# Side-chain recognition between a minibinder and ADP-ribose pyrophosphatase

The target is ADP-ribose pyrophosphatase from an Elusimicrobiota bacterium.

Target sequence: MSLTPGLAAGNWPERFSVRAYGLLLRDGKALMARSRFKGKTFVNFPGGGVEVGEAPVEALKREFREETGVEASVGPLIYASHGLHVSGQVPLQLVSLFWEVTVAGEPRLEGNGDDVVHNFWCALADAPRLEMFSADLEFLEWRLRHG

Starting binder sequence: MTLKERLVEKMEKKAKKEDEEAFASEFLDVDDDFEDLDAVKRAVRKIRDRVPKEIIKRIWEILDEVQEQ

The predicted pose of the binder on its target:
């Protein structure tokens, strides 16, 4: 009687998550955030999900401040995901956007008391060895080729 | 009023004297939105200024103890 649920219902990824991230370069290194969620550790550029009713640049500034303690000045958009990226067991499709950012102060390296365990500076050439999400690796590979 | 809004109101009425473990566990059990990190961050953001920081810390600790494969 039953078909594969997705085929029978015609349902595909039910939600998008648009992500806004910042590339902060200083002395040849990019600022990275290491986070932990449900026992798994991963690394991203600082940033996070865009909320309904919020512009992507607003989301970037909000997340950047929450994660690093400093206000980001947002420059040009440099990359948007080309590939299909899916998070977790729920068909949540991710679209990641990357901006150049600068700051006037010193980003906090200690964790933020929430999901961020700590922040750290990493040479872009070394970053592919990190526990990065697929969309971040796509951007990183592109940036290293064009950079 | 959303489920999360009702939970926050309950938290405030208990004057932050409830067992932090039970309170944090009830918060995490209220819906399926805790399947992804964005949902948790959104929920925490809504309550951050209304509950003690120890409850926020305990929420993240409980999530860390629940190891999804």
């Amino acid at each position: 009687m039953s078909l594969t649920p997705g085929l029978a219902a015609g349902n595909w990824p039910e939600r998008f998550s648009v992500r806004a991230y910042g590339l902060l370069l200083r002395d040849g290194k990019a600022l990275m955030a290491r986070s932990r969620f449900k026992g798994k550790t991963f690394v991203n550029f600082p940033g996070g999900g865009v909320e309904v009713g919020e512009a992507p640049v607003e989301a970037l500034k909000r997340e950047f401040r929450e994660e690093t303690g400093v206000e980001a000045s947002v420059g040009p958009l440099i990359y948007a995901s080309h590939g299909l990226h899916v998070s977790g067991q729920v068909p949540l499709q991710l679209v990641s956007l990357f901006w150049e950012v600068t700051v006037a102060g010193e980003p906090r390296l200690e964790g933020n008391g929430d999901d961020v365990v700590h922040n750290f500076w990493c040479a872009l050439a070394d970053a592919p060895r990190l526990e990065m999400f697929s969309a971040d690796l796509e951007f990183l590979e592109w940036r290293l080729r064009h950079g | 009023m959303t489920l999360k809004e009702r939970l926050v109101e309950k938290m405030e009425k208990k004057a932050k004297k409830e067992d932090e473990e039970a309170f944090a566990s009830e918060f995490l059990d209220v819906d399926d939105d805790f399947e992804d990190l964005d949902a948790v961050k959104r929920a925490v953001r809504k309550i951050r200024d209304r509950v003690p920081k120890e409850i926020i810390k305990r929420i993240w600790e409980i999530l860390d103890e629940v190891q999804e494969q």

All structures and binding outcomes here are computed predictions, with no measurements behind them.

## Step 1. Glu12Lys/Leu63Ile/Asp64Asn

The predicted outcome of Glu12Lys/Leu63Ile/Asp64Asn is improved engagement of the target. Binder Asp64 forms a salt bridge with target Arg36. Neutral Asn64 gives this up but stays against the arginine and hydrogen-bonds to the backbone of target Phe37, Lys38 and Gly39. Ile63 settles against target Phe37, which Leu63 only grazes. Position 12 makes no lasting contact either way, and binder Arg45 loses its bridge to target Glu51.

The backbone bonds and closer packing plausibly outweigh the lost ion pairs, although no single substitution can be credited. This variant becomes the template, the design on which further substitutions are made.

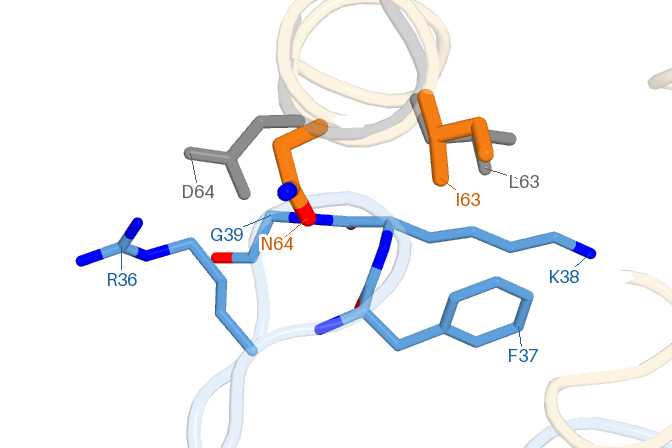
Asp64Asn and Leu63Ile, with old side chains in gray and new ones in orange, beside target Arg36, Phe37, Lys38 and Gly39 in blue. Throughout, dashed lines are the polar contacts of just the one model drawn; some don't hold up in repeat predictions, and the text doesn't count them.

## Step 2. Ala24Leu

Carrying Ala24Leu, the binder is expected to attach more firmly. Neither residue at this helix 2 position has a steady target contact. Binder Arg45 regains its bridge to target Glu51, but the contacts do not show why. Leu24 joins the template.

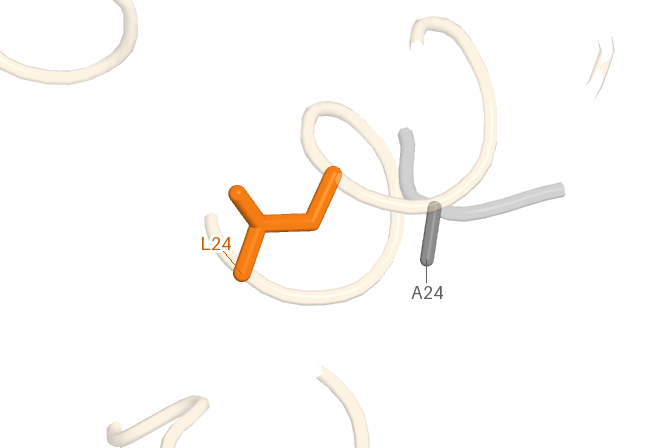
Ala24Leu, with no target residue near enough to draw.

## Step 3. Leu3Phe/Leu37Phe/Trp60His

Leu3Phe/Leu37Phe/Trp60His is predicted to make a far looser binder. All three positions keep their target partners: Lys38 for position 3; Phe37, Phe42 and Asp115 for position 37; and Asp114 and Asp115 for position 60. Binder Asn64 loses its bond to the backbone of target Phe37, while binder Glu35 and Ile56 gain contacts. These shifts do not explain so large a loss. The template is unchanged.

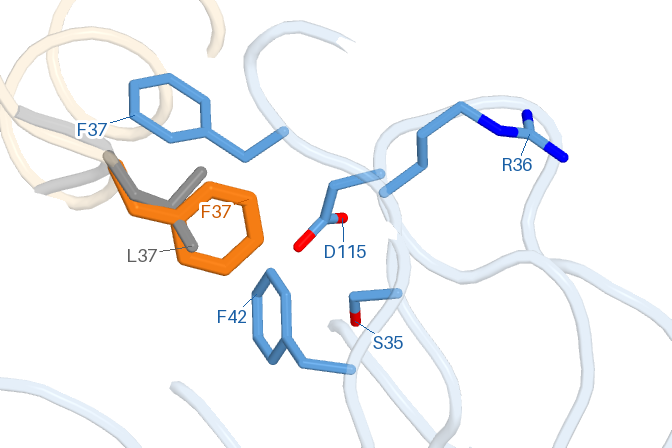
Leu37Phe among target Ser35, Arg36, Phe37, Phe42 and Asp115.

## Step 4. Lys17Pro/Ser25Glu/Leu37Met

With Lys17Pro/Ser25Glu/Leu37Met, modelled binding weakens sharply, and the binder can no longer be placed reliably. In the template, Leu37 lies against target Phe37, Phe42 and Asp115, whereas Lys17 and Ser25 in helix 2 have no steady partner. Proline lacks the backbone NH that a helix uses for hydrogen bonding, so a disturbed fold is one possible cause. The variant is dropped.

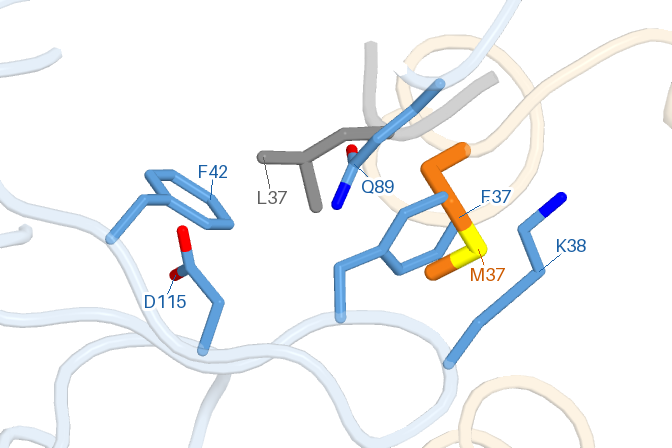
Leu37Met, laid onto the template's pose, near target Phe37, Phe42 and Asp115.

## Step 5. Lys10Phe

All told, the Lys10Phe variant is computed to bind more strongly. Position 10, in helix 1, has no persistent target contact before or after, so the effect is presumably indirect. Binder Asp33 gains a backbone hydrogen bond and Glu35 a salt bridge, both with target Lys38. Binder Trp60 now reaches target Phe37, while binder Leu37 leaves target Asp115. Phe10 is carried forward.

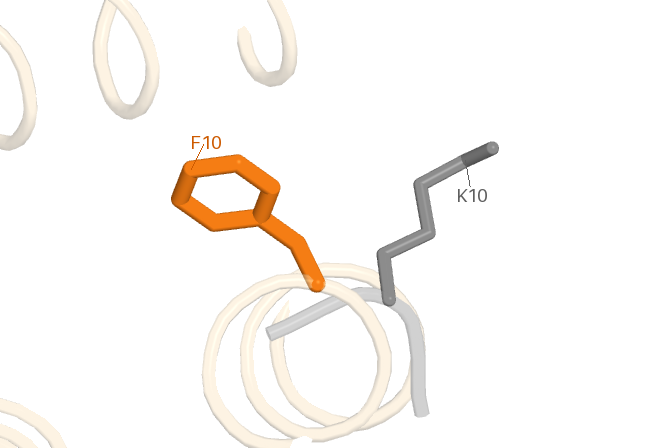
Lys10Phe, with the old binder laid onto the new pose and no target residue close enough to show.

## Step 6. Leu37Met

For Leu37Met, the predicted outcome is essentially no change. Like leucine, methionine at this helix 3 position touches both target Phe37 and Phe42, suggesting that a flexible hydrophobic chain of similar size serves as well. Binder Arg45 loses its bridge to target Glu63 at no evident net cost. Methionine alone is thus unlikely to explain step 4. The template keeps leucine.

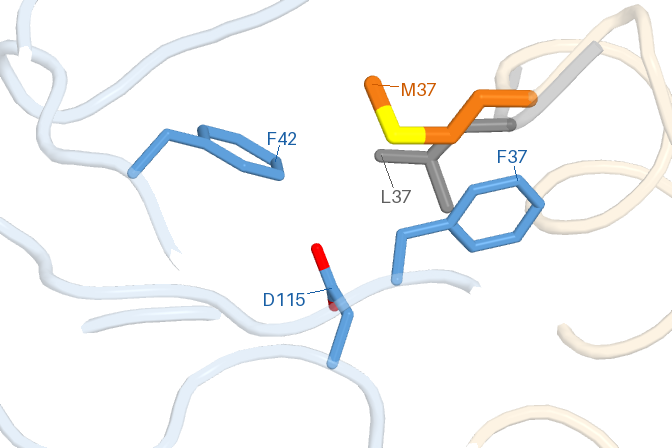
Leu37Met beside target Phe37, Phe42 and Asp115.

## Step 7. Glu35Phe/Leu37Ile/Arg48Tyr

Carrying Glu35Phe/Leu37Ile/Arg48Tyr, the binder is expected to attach much less firmly. No dependable complex emerges. The substitutions remove the charges that pair binder Glu35 with target Lys38 and binder Arg48 with target Asp114, and put a β-branched residue beside the target's two phenylalanines. Any of these could contribute, and none is kept.

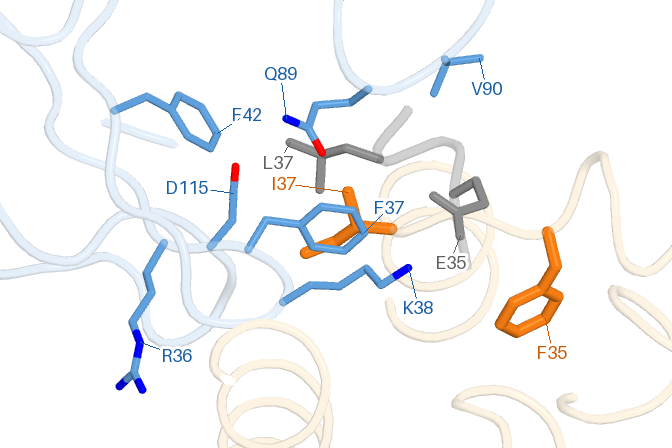
Leu37Ile and Glu35Phe, laid onto the template's pose, near target Phe37, Lys38, Phe42 and Val90.

## Step 8. Glu35Asp/Asp38Glu/Arg45Tyr

Glu35Asp/Asp38Glu/Arg45Tyr gives a far looser binder in the prediction, with no trustworthy placement. The acidic swaps preserve charge but alter reach, at position 35 toward target Lys38 and at position 38 toward target Arg19. Tyrosine cannot reproduce the salt bridges from binder Arg45 to target Glu63 and Glu66. The effects cannot be separated, and the template stands.

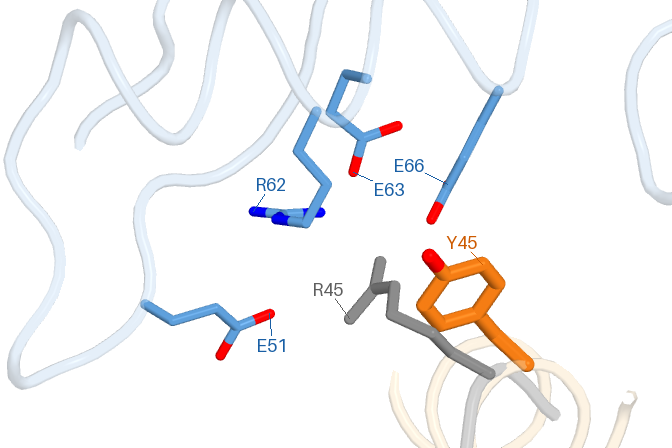
Arg45Tyr, laid onto the template's pose, facing target Glu51, Arg62, Glu63 and Glu66.

## Step 9. Leu3Ile/Arg48Trp/Ile56Lys

With Leu3Ile/Arg48Trp/Ile56Lys, predicted binding weakens greatly. In the template, Leu3 rests on target Lys38, Arg48 pairs with target Asp114, and Ile56 skims that aspartate. The variant's own contacts are too uncertain to read, but tryptophan cannot form the ion pair, and a lysine nearby does not appear to compensate. The variant is set aside.

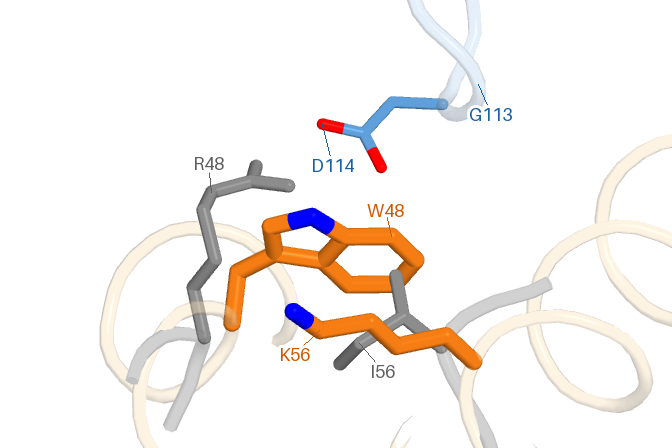
Arg48Trp and Ile56Lys, laid onto the template's pose, near target Gly113 and Asp114.

## Step 10. Arg48Tyr

The Arg48Tyr variant is computed to bind far more weakly, and it finds no reliable position on the target. This isolates binder Arg48, in helix 3, whose salt bridge to target Asp114 a neutral ring cannot replace. Lost charge, added aromatic bulk or both may be responsible, and could also account for steps 7 and 9. Arginine stays.

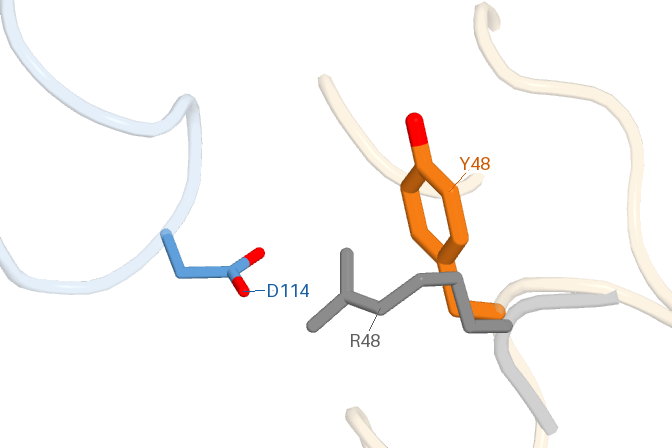
Arg48Tyr, laid onto the template's pose, beside target Asp114.

## Step 11. Asp33Asn

The modelled outcome of Asp33Asn is no appreciable change in engagement. Both residues at this loop position make a backbone hydrogen bond with target Lys38, so the side-chain charge appears dispensable. The template retains Asp33.

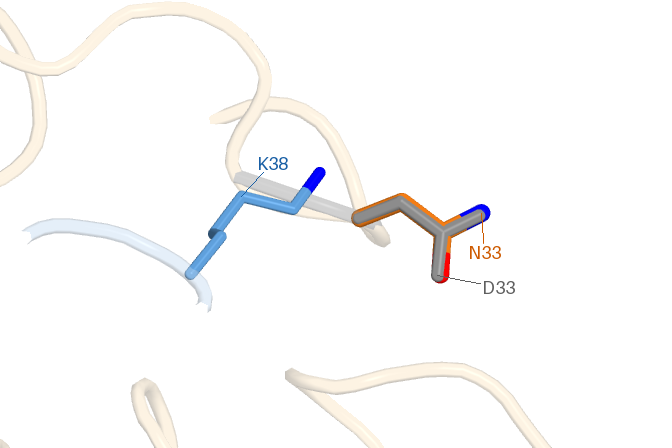
Asp33Asn next to target Lys38.

## Step 12. Asp36Ile/Asp38Asn/Val40Thr

Carrying Asp36Ile/Asp38Asn/Val40Thr, the binder is predicted to attach far less firmly. Binder Asp36 bridges to target Arg15 and touches target Val90, whereas Ile36 lies on target Phe37. Asn38 only brushes target Arg19, the ionic partner of Asp38, and the more polar Thr40 loses valine's contact with target Phe37. Contacts also shift at binder positions 32, 33, 35 and 60. Withdrawing the acids from two target arginines is a plausible part of the loss. The template is retained.

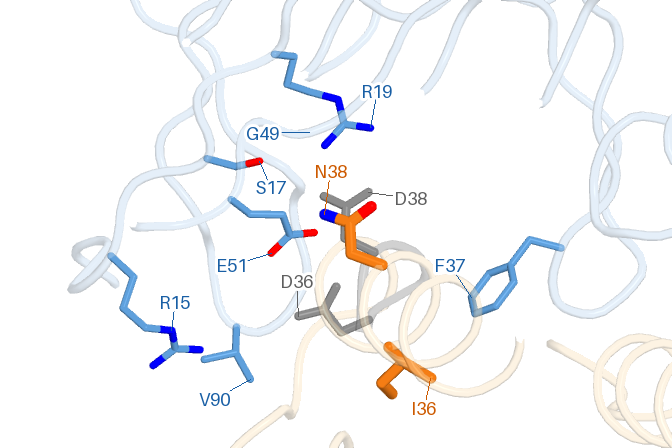
Asp38Asn and Asp36Ile with target Arg15, Arg19, Phe37, Gly49 and Val90.

## Step 13. Glu35Lys/Leu37Ala/Asn64His

Glu35Lys/Leu37Ala/Asn64His is expected to make a much looser binder than the template. Charge reversal at position 35 exchanges the bridge to target Lys38 for contact with target Gln89 and Val90. Ala37 still touches target Phe37 but falls short of Phe42. His64 forms a different set of hydrogen bonds, to the backbone of target Arg36, Gly39 and Asp114. The new contacts apparently fail to repay those lost, and the variant is discarded.

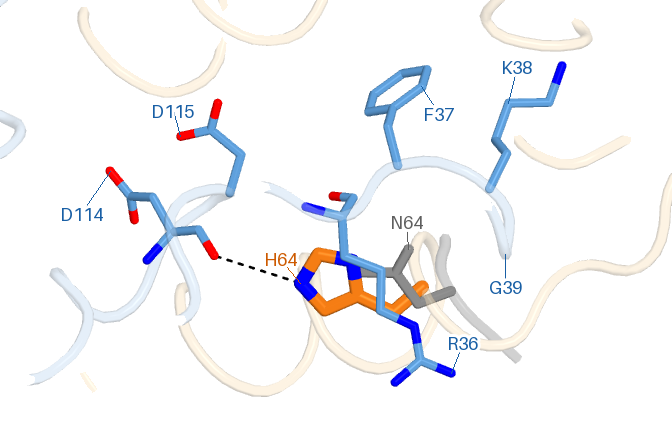
Asn64His amid target Arg36, Lys38, Gly39 and Asp114.

## Step 14. Arg45Leu

With Arg45Leu, computed binding weakens severely, leaving no credible bound arrangement. Binder Arg45, in helix 3, lies against the like-charged target Arg62 but bridges to target Glu63 and Glu66. Leucine removes repulsion and attraction together, and the result suggests that the attraction matters far more. This agrees with step 8, and Arg45 is kept.

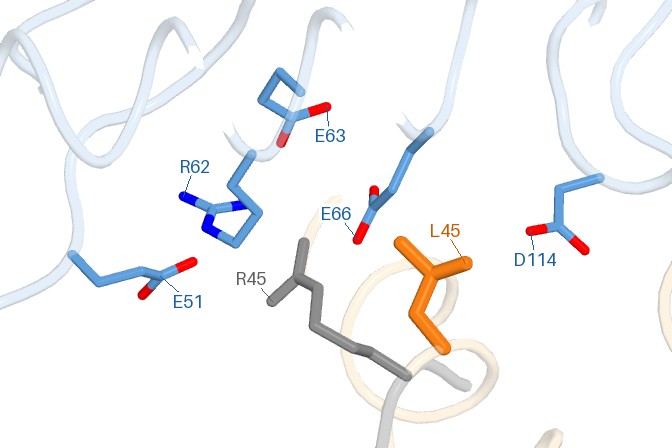
Arg45Leu, laid onto the template's pose, opposite target Arg62, Glu63 and Glu66.

## Step 15. Val40Phe

Overall, the Val40Phe variant is predicted to bind more weakly. Both side chains at this helix 3 position contact target Phe37, so the contacts give no clear cause. The larger ring finds no new partner and may crowd the site. Valine remains.

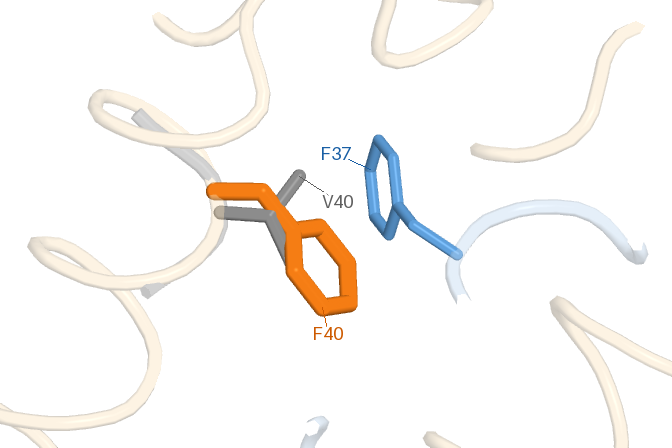
Val40Phe beside target Phe37.

## Step 16. Leu37Val

The expected outcome of Leu37Val is a loss of engagement. Valine, one carbon shorter, keeps the contact with target Phe37 but loses Phe42. Together with the tolerance of methionine, this implies that the side chain needs to reach both rings. The template keeps Leu37.

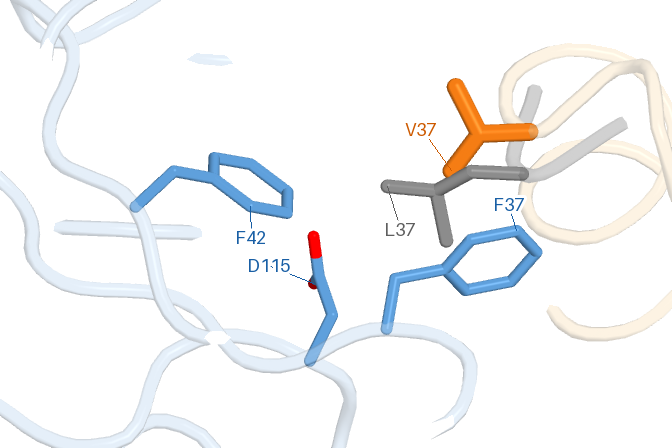
Leu37Val with target Phe37, Phe42 and Asp115.

## Step 17. Glu35Lys/Leu37Ile/Arg42Glu

Carrying Glu35Lys/Leu37Ile/Arg42Glu, the modelled binder attaches much less firmly. Ile37 still reaches target Phe37 and Phe42. Lys35 gives up the bridge to target Lys38 and touches target Val90. In helix 3, Glu42 sets a negative charge against target Glu51, where Arg42 forms an ion pair, and binder Arg45 loses target Glu63. The charge reversals are the likelier cause, though neither is tested alone. The variant is not adopted.

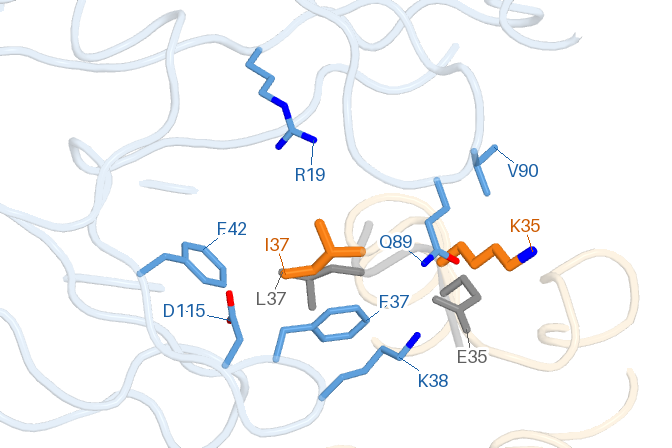
Leu37Ile and Glu35Lys near target Phe37, Lys38, Phe42 and Val90.

## What the target asks of a binder

The best design is the template from step 5, carrying Lys10Phe/Glu12Lys/Ala24Leu/Leu63Ile/Asp64Asn. It is predicted to bind far more strongly than the starting binder, through a confidently modelled interface.

Final sequence: MTLKERLVEFMKKKAKKEDEEAFLSEFLDVDDDFEDLDAVKRAVRKIRDRVPKEIIKRIWEIINEVQEQ

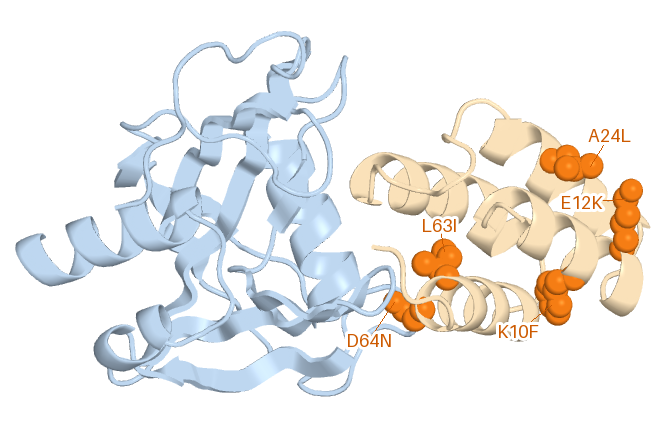
The final complex, with the target pale blue, the binder pale orange and side chains that differ from the start as orange spheres.

The predictions favor positive charges along binder helix 3, facing acidic target residues: Lys41 toward Glu63, Glu67 and Asp115; Arg42 toward Glu51; Arg45 toward Glu63 and Glu66; and Arg48 toward Asp114. The evidence is strongest for Arg45 and Arg48, where single neutral replacements are very costly. Acids at binder positions 35, 36 and 38 complement target Lys38, Arg15 and Arg19, respectively, though they are varied only in combinations.

Around target Phe37, the favored design gathers hydrophobic side chains: Val40, Trp60, Ile63, and at position 37 a leucine, or equally a methionine, that also reaches target Phe42. Binder Asn64 supplies an amide for the backbone of target Lys38 and Gly39. Away from the interface, hydrophobic Phe10 and Leu24 improve predicted binding, apparently indirectly.

The predictions argue against neutralizing or reversing the paired charges, shortening position 37 and putting a bulky ring at position 40.